Client: How does an antibody grip a surface where hydrophobic side chains lie among acids and lysines? The target is a BolA-like protein from Filarioidea: MNVTLQKKLEMALKPTHLSVEDFSDGCGLKFRLVIVSDSFDNKTTLASHRLVYDVLKEEMQAIHALEIKTYTPEKWNAIDESEKTKTVY

My starting Fv, numbered sequentially along each heavy (HC) and light (LC) chain, is: VH: EVQLLESGGGLVQPGGSLRLSCAASGFTISNLYSNWVRQAPGKGLEWVSSIFRGTGSTYYADSVKGRFTISRDNSKNTLYLQMNSLRAEDTAVYYCAGYIPNKRMDVWGQGTTVTVSS VL: DIQMTQSPSSLSASVGDRVTITCRSSQRILIFLNWYQQKPGKAPKLLIFVASRLQSGVPSRFRGSGSETDFTLTISGLQPEDSATYYCQQDYIVPLTFGGGTKVEIK

Computed backbone of the complex, before any changes:
Amino acid sequence: MNVTLQKKLEMALKPTHLSVEDFSDGCGLKFRLVIVSDSFDNKTTLASHRLVYDVLKEEMQAIHALEIKTYTPEKWNAIDESEKTKTVY
Amino acid sequence: EVQLLESGGGLVQPGGSLRLSCAASGFTISNLYSNWVRQAPGKGLEWVSSIFRGTGSTYYADSVKGRFTISRDNSKNTLYLQMNSLRAEDTAVYYCAGYIPNKRMDVWGQGTTVTVSS
Amino acid sequence: DIQMTQSPSSLSASVGDRVTITCRSSQRILIFLNWYQQKPGKAPKLLIFVASRLQSGVPSRFRGSGSETDFTLTISGLQPEDSATYYCQQDYIVPLTFGGGTKVEIK
């Protein structure tokens, strides 16, 4: 599943940075995503997250929980390095 | 000064092989979402193959799958397309192209011509 | 595979005209559609990405719109240098696919 998510997100969003963390447990598949992409330019957080869900709609049928952080490259470059480290697992 | 430059095209007989090279300058090839795109004489554009910057995953059009191999050599800053078992229908101008996300740049080479003829 | 149907295949227009080119995908591609311009003997040049975003250095007379399956490229105030073939291309799902092209000629 992890490699499948990476491939689909790379194909559609062409990210400058992509982190996929698997934190699955006995309840099912769980992932945390950090995605930096120009595809999020001029989008609200809700619209950006919706775009990610639409890209992954087939995989969402099997995923129990998905936590998403989306950034434009400008916003990503503007955040503190300690925040980047915490965001990238 | 960002450039892609293709080389290695030429005339080859059916069943033959060629290796195309695409040299990058002004940026690091590992940062490119890289593609080979071809255009047969008088025809439209056709995607051939991709290699992605993140996972390094490779993808191929059905028409070339099993015959062509995309790769990159980061030490030479160069993308390659190994073309085996060439057919007349592979005759085209081959473009190296891609997207450099951290520069927000689309970049295309000038193309190299491959002619497959008896 | 996602088929991209471009219309018209060719058109002829005068300088200053408004020109509209359509592109339809056989499946949903969300916003993941690019528009390219290609002049004879040259490599394609990206005009529009993610359906509606203008590439840096591209004149504002070019506009992209649409989502899902129906997309449009509009040139408002056609210029002589806009004589070219235009391609739409989806980059949502492999295999990546191009439209058949629209040749724009100046009268």

Consultant: It must cover the greasy parts while giving nearby charges partners or access to water. Every structure and outcome here is computed, not measured.

Client: The starting design is our first reference. Does HC Gly54→Lys with LC Arg53→Asn strengthen binding?

Consultant: No, predicted binding weakens greatly. In the reference, the HC Gly54 backbone hydrogen-bonds to target Glu10, and LC Arg53 forms a salt bridge with target Asp41. The variant has no reliable pose, so its contacts cannot explain the loss.

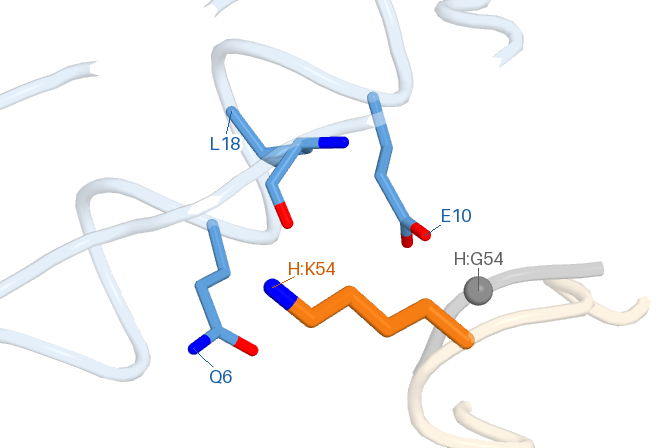
HC Gly54→Lys overlaid on the earlier pose near target Gln6, Glu10 and Leu18, with the old side chain gray, the new orange and target residues blue. These views use one predicted model apiece and draw its polar contacts as dashes; the discussion ignores those that don't recur across predictions.

Client: Is HC Arg104→Lys with LC Tyr92→Ile likely to strengthen binding?

Consultant: No, it probably weakens it. HC Arg104 pairs with target Asp38 and Glu74, while LC Tyr92 rests on target Ala12 and Val55. The mutations keep the charge but remove an aromatic ring; with the new pose uncertain, either could be responsible.

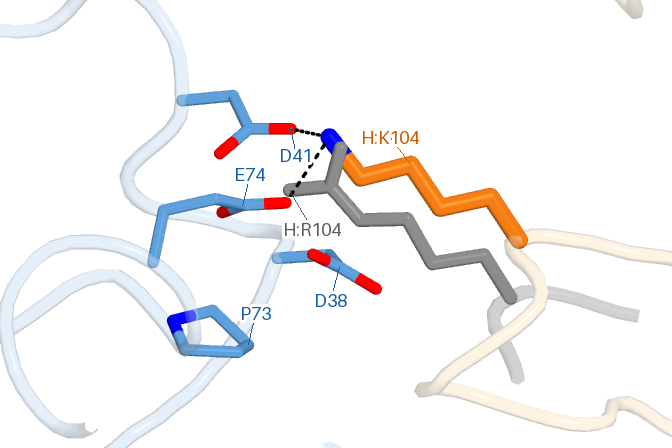
HC Arg104→Lys near target Asp38, Asp41 and Glu74.

Client: How does HC Phe52→Tyr with LC Leu30→Gly fare?

Consultant: Far worse, by prediction. HC Phe52 lies against target Glu10 and Met11, and LC Leu30 against target Asp54 and Val55. No dependable pose emerges, but adding a hydroxyl at one contact and deleting a side chain at the other could each spoil the packing.

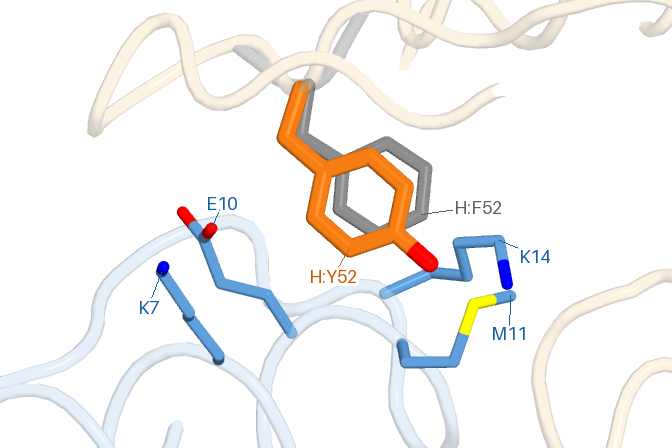
HC Phe52→Tyr overlaid on the earlier pose near target Glu10 and Met11.

Client: Does LC Arg53→Gly with LC Asp91→Phe compromise recognition?

Consultant: Yes, severely, in the model. Both original residues form salt bridges, LC Arg53 with target Asp41 and LC Asp91 with target Lys14. Neither replacement can, though the unresolved pose leaves the cause open.

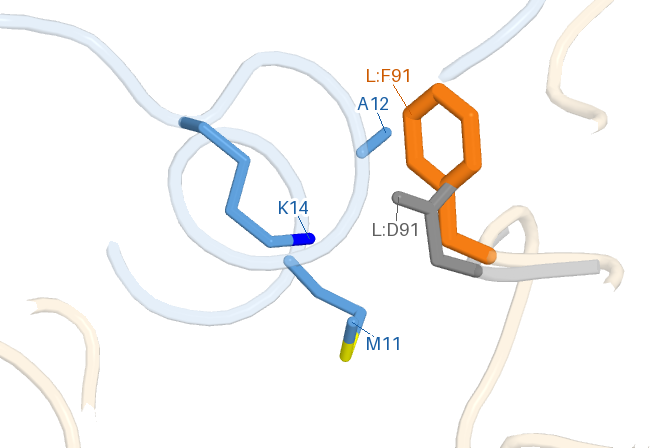
LC Asp91→Phe overlaid on the earlier pose near target Met11, Ala12 and Lys14.

Client: Would HC Gly54→Leu count as affinity-maturing?

Consultant: Yes, predicted affinity rises, and this becomes the reference. Leucine keeps the backbone hydrogen bond to target Glu10 and adds packing against it. HC Tyr33 also gains a hydrogen bond and packing there, so a snugger enclosure of that glutamate plausibly explains the gain.

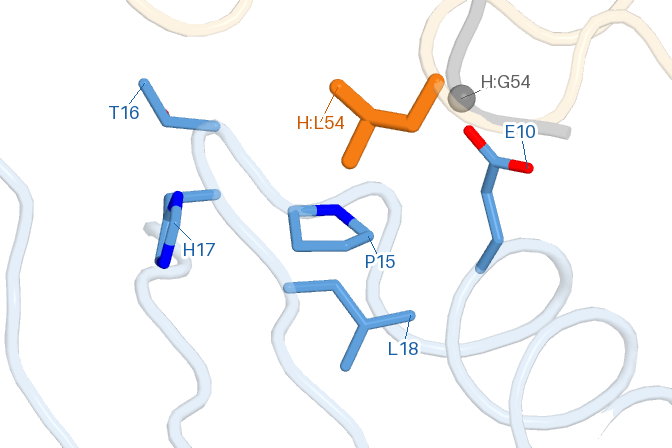
HC Gly54→Leu near target Glu10, Pro15 and His17.

Client: Suppose I claim HC Tyr33→Asp makes a better binder. Do you agree?

Consultant: I disagree; it is expected to bind worse. The tyrosine covers target Glu10, Lys14 and Pro15, hydrogen-bonding to Glu10 and the Pro15 backbone. Aspartate gives all that up and puts a negative charge beside Glu10, where repulsion is likely.

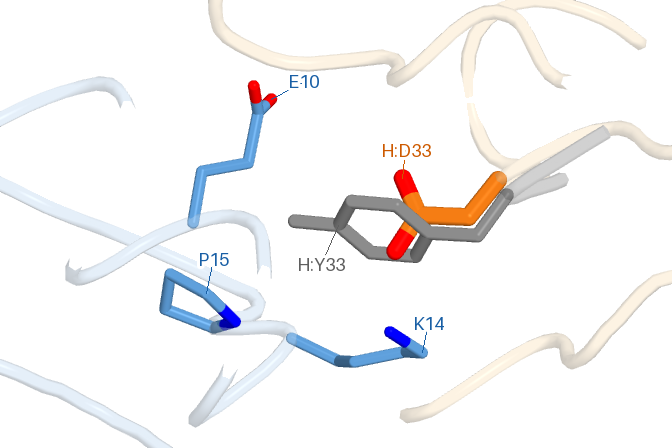
HC Tyr33→Asp near target Glu10, Lys14 and Pro15.

Client: Does HC Thr28→Ser with HC Thr58→Ile bring stronger binding?

Consultant: Yes, much stronger in the prediction, and both are carried forward. Neither position holds a steady contact with the target before or after. LC Asp91 gains packing against target Lys14, but the contacts do not account for so large an effect.

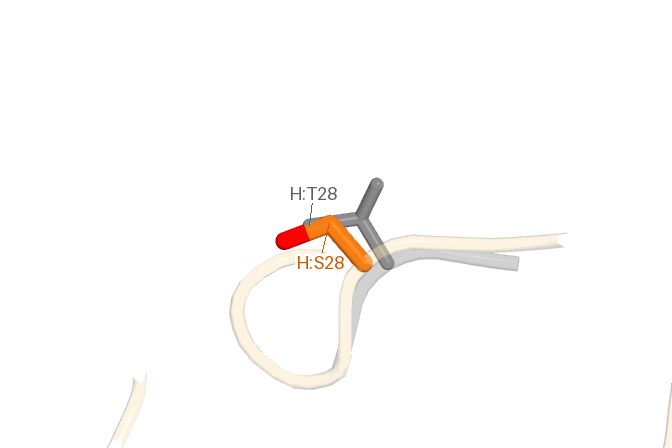
HC Thr28→Ser, with no target residue close enough to draw.

Client: Is HC Leu54→Tyr likely to help?

Consultant: No, it probably weakens binding greatly. Leucine now touches target Glu10 and Pro15. Tyrosine also reaches target Thr16, His17 and Leu18, adding hydrogen bonds to that strand's backbone. However, HC Tyr33 loses its packing on Pro15, HC Thr55 on Glu10, and LC Val50 on target Ser39. The ring may win its contacts by displacing its neighbours.

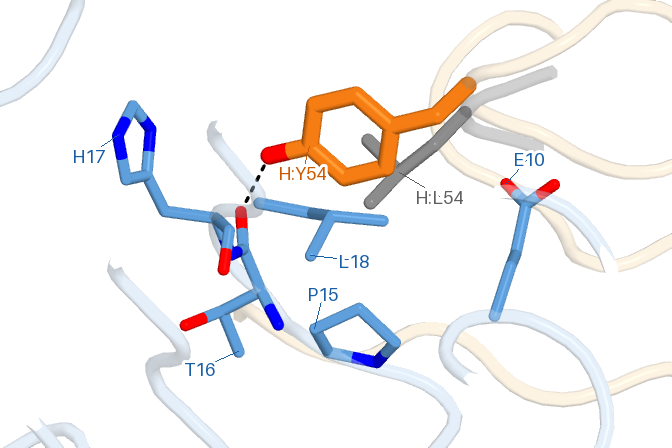
HC Leu54→Tyr near target Glu10, Pro15, Thr16, His17 and Leu18.

Client: How does HC Tyr33→Leu with LC Arg53→Gly compare with the reference?

Consultant: It is predicted to fare worse. Leucine retains only the contact with target Lys14, without tyrosine's hydrogen bonds, and glycine drops the salt bridge to target Asp41. HC Thr55 picks up target Lys7, apparently too little to compensate.

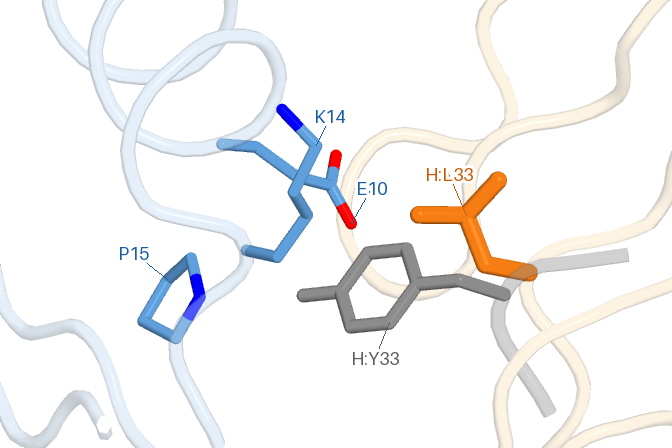
HC Tyr33→Leu near target Glu10, Lys14 and Pro15.

Client: Does HC Pro101→Thr with LC Val94→Thr compromise recognition?

Consultant: No, modelled recognition is about the same, and the reference stays. The threonines inherit the old contacts, HC 101 with target Thr16 and LC 94 with target Met11. Similar size seems sufficient here, despite the added hydroxyls.

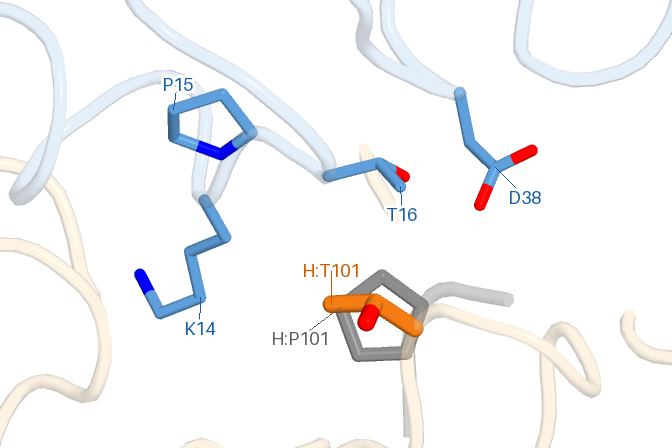
HC Pro101→Thr near target Pro15 and Thr16.

Client: Would HC Leu54→Ala with LC Arg53→Gln mature affinity?

Consultant: No, computed affinity erodes sharply. Alanine has little reach to replace leucine against target Glu10 and Pro15, and glutamine has no charge to offer target Asp41. Those are inferences, since the variant finds no trustworthy pose.

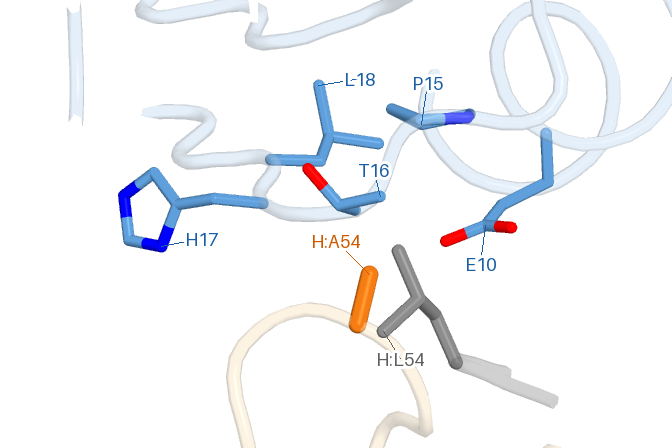
HC Leu54→Ala near target Glu10, Pro15 and His17.

Client: My next claim is that LC Leu30→Tyr binds better. Agree or disagree?

Consultant: Disagree; predicted binding is far worse. Leucine sits on target Asp54 and Val55, whereas tyrosine keeps only Asp54. HC Tyr33 and HC Leu54 also lose packing on target Pro15, suggesting that a ring fits this helix poorly and shifts the whole Fv.

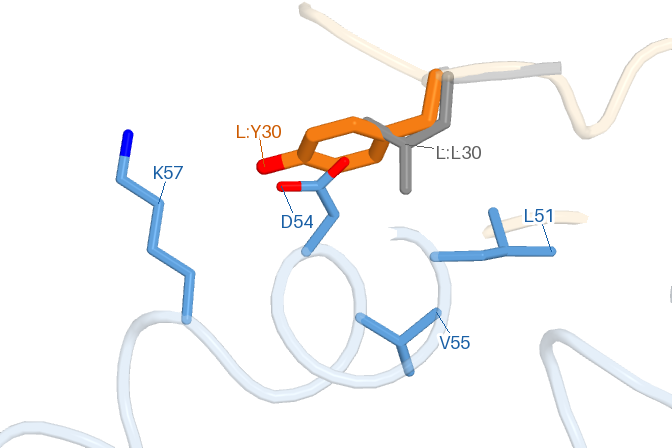
LC Leu30→Tyr near target Leu51, Asp54 and Val55.

Client: Does HC Asp106→Gly with LC Leu96→Phe bring stronger binding?

Consultant: Yes, the model gives stronger binding, and both join the reference. Neither original residue steadily touches the target, nor does the glycine, but phenylalanine reaches target Met11. LC Leu30 gains target Leu51, while LC Asp91 loses packing on target Lys14. An aromatic ring suits methionine's flexible, nonpolar side chain, though this round cannot separate the two mutations.

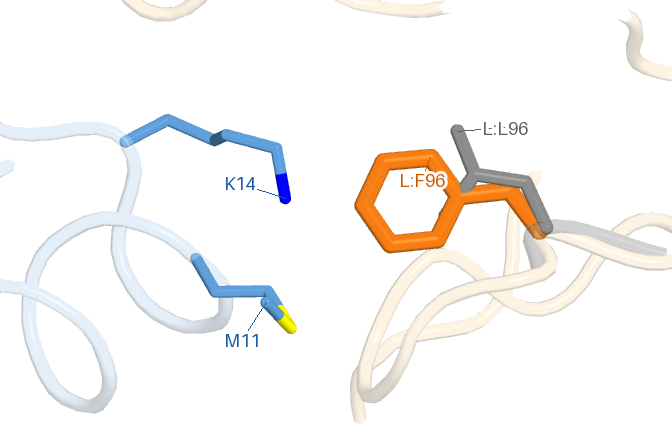
LC Leu96→Phe near target Met11 and Lys14.

Client: Is LC Arg53→Asn alone likely to strengthen binding?

Consultant: No, it is probably neutral, so arginine stays. Asparagine gives up the salt bridge and only grazes target Asp38 and Asp41. That bridge thus looks dispensable, which casts suspicion on the partner mutations in earlier rounds that changed LC Arg53, although those used different references.

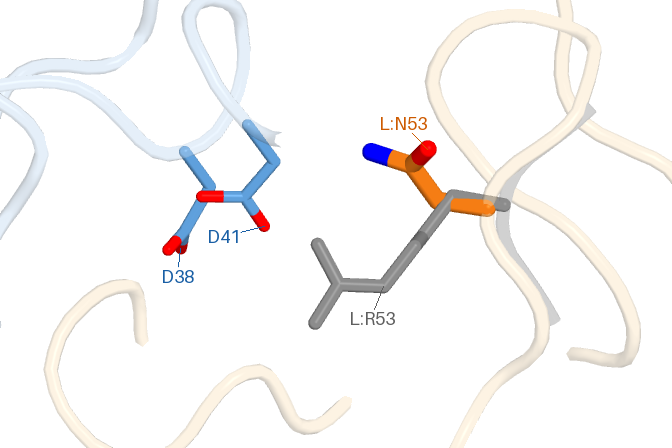
LC Arg53→Asn near target Asp38 and Asp41.

Client: How does HC Tyr33→Asn with LC Phe32→Val fare?

Consultant: Worse, according to the prediction. Asparagine merely brushes target Glu10 and Lys14, losing tyrosine's hydrogen bonds. LC Phe32 spans a hydrophobic patch of target Ala12, Leu13, Leu51 and Val55, which valine scarcely reaches. Both replacements seem too small, and either could contribute.

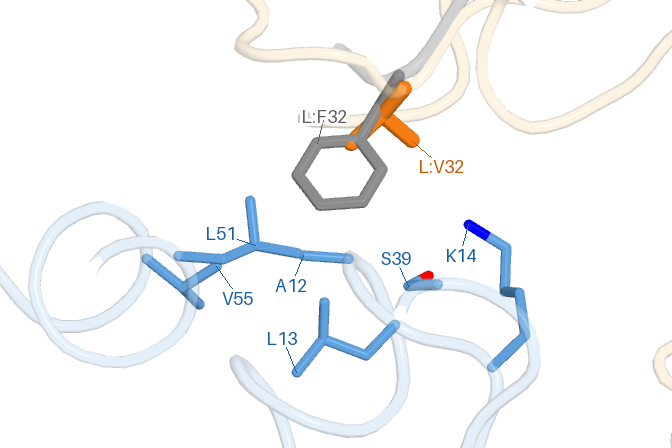
LC Phe32→Val near target Ala12, Leu13, Leu51 and Val55.

Client: Does HC Arg104→Lys alone compromise recognition?

Consultant: No, predicted recognition is essentially unaffected, and the reference stands. Arginine now bridges to target Asp41 and Glu74; lysine keeps both and adds target Asp38. Either cation appears to suit this acidic cluster, hinting that LC Tyr92→Ile causes the loss in the second round.

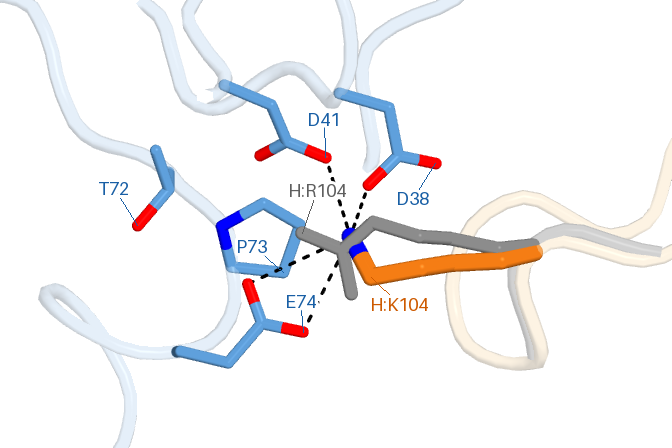
HC Arg104→Lys near target Asp38, Asp41 and Glu74.

Client: Would HC Phe52→Trp with HC Ser57→Val mature affinity?

Consultant: No, expected affinity falls. Tryptophan keeps target Glu10 and Met11 and adds Lys14, while valine settles against target Lys7, which serine only skims. HC Leu54 loses its contact with target His17. Crowding within the loop is possible, but the contacts do not settle it.

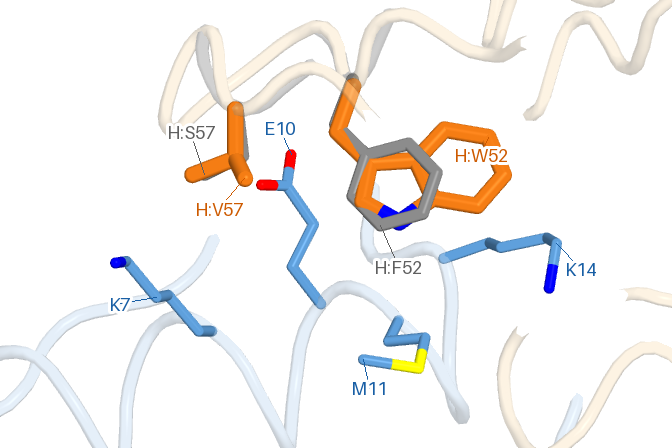
HC Phe52→Trp and HC Ser57→Val near target Lys7, Glu10, Met11 and Lys14.

Client: Which design comes out best?

Consultant: The one carrying HC Thr28→Ser, Gly54→Leu, Thr58→Ile and Asp106→Gly, plus LC Leu96→Phe. It is predicted to bind far better than the start, with a confidently modelled interface: VH: EVQLLESGGGLVQPGGSLRLSCAASGFSISNLYSNWVRQAPGKGLEWVSSIFRLTGSIYYADSVKGRFTISRDNSKNTLYLQMNSLRAEDTAVYYCAGYIPNKRMGVWGQGTTVTVSS VL: DIQMTQSPSSLSASVGDRVTITCRSSQRILIFLNWYQQKPGKAPKLLIFVASRLQSGVPSRFRGSGSETDFTLTISGLQPEDSATYYCQQDYIVPFTFGGGTKVEIK

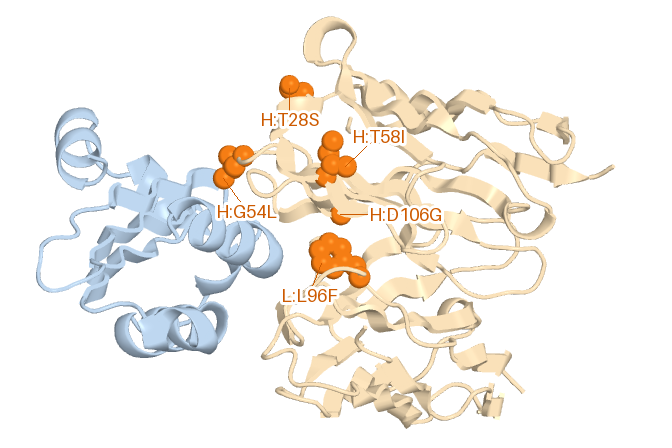
The final complex, target pale blue and binder pale orange, with side chains that differ from the start as orange spheres.

Client: So what does this target want from a binder?

Consultant: Around target Glu10, Lys14 and Pro15, the predictions favor tyrosine at HC 33, for both packing and hydrogen bonds, and a medium-sized aliphatic leucine at HC 54. The best design meets target Met11 with phenylalanines at HC 52 and LC 96, and covers the patch around target Ala12, Leu51 and Val55 with LC Leu30, Phe32 and Tyr92. It pairs LC Asp91 with target Lys14 and sets a cation, arginine or lysine, at HC 104 against the acidic cluster. It also keeps HC Ser28 and Ile58, whose joint benefit remains unexplained.

LC 53 appears tolerant, as do HC 101 and LC 94 toward threonine. The predictions disfavor an acid at HC 33, shrinking the aromatic contacts, and tyrosine at HC 54 or LC 30, where extra bulk seems to cost packing elsewhere.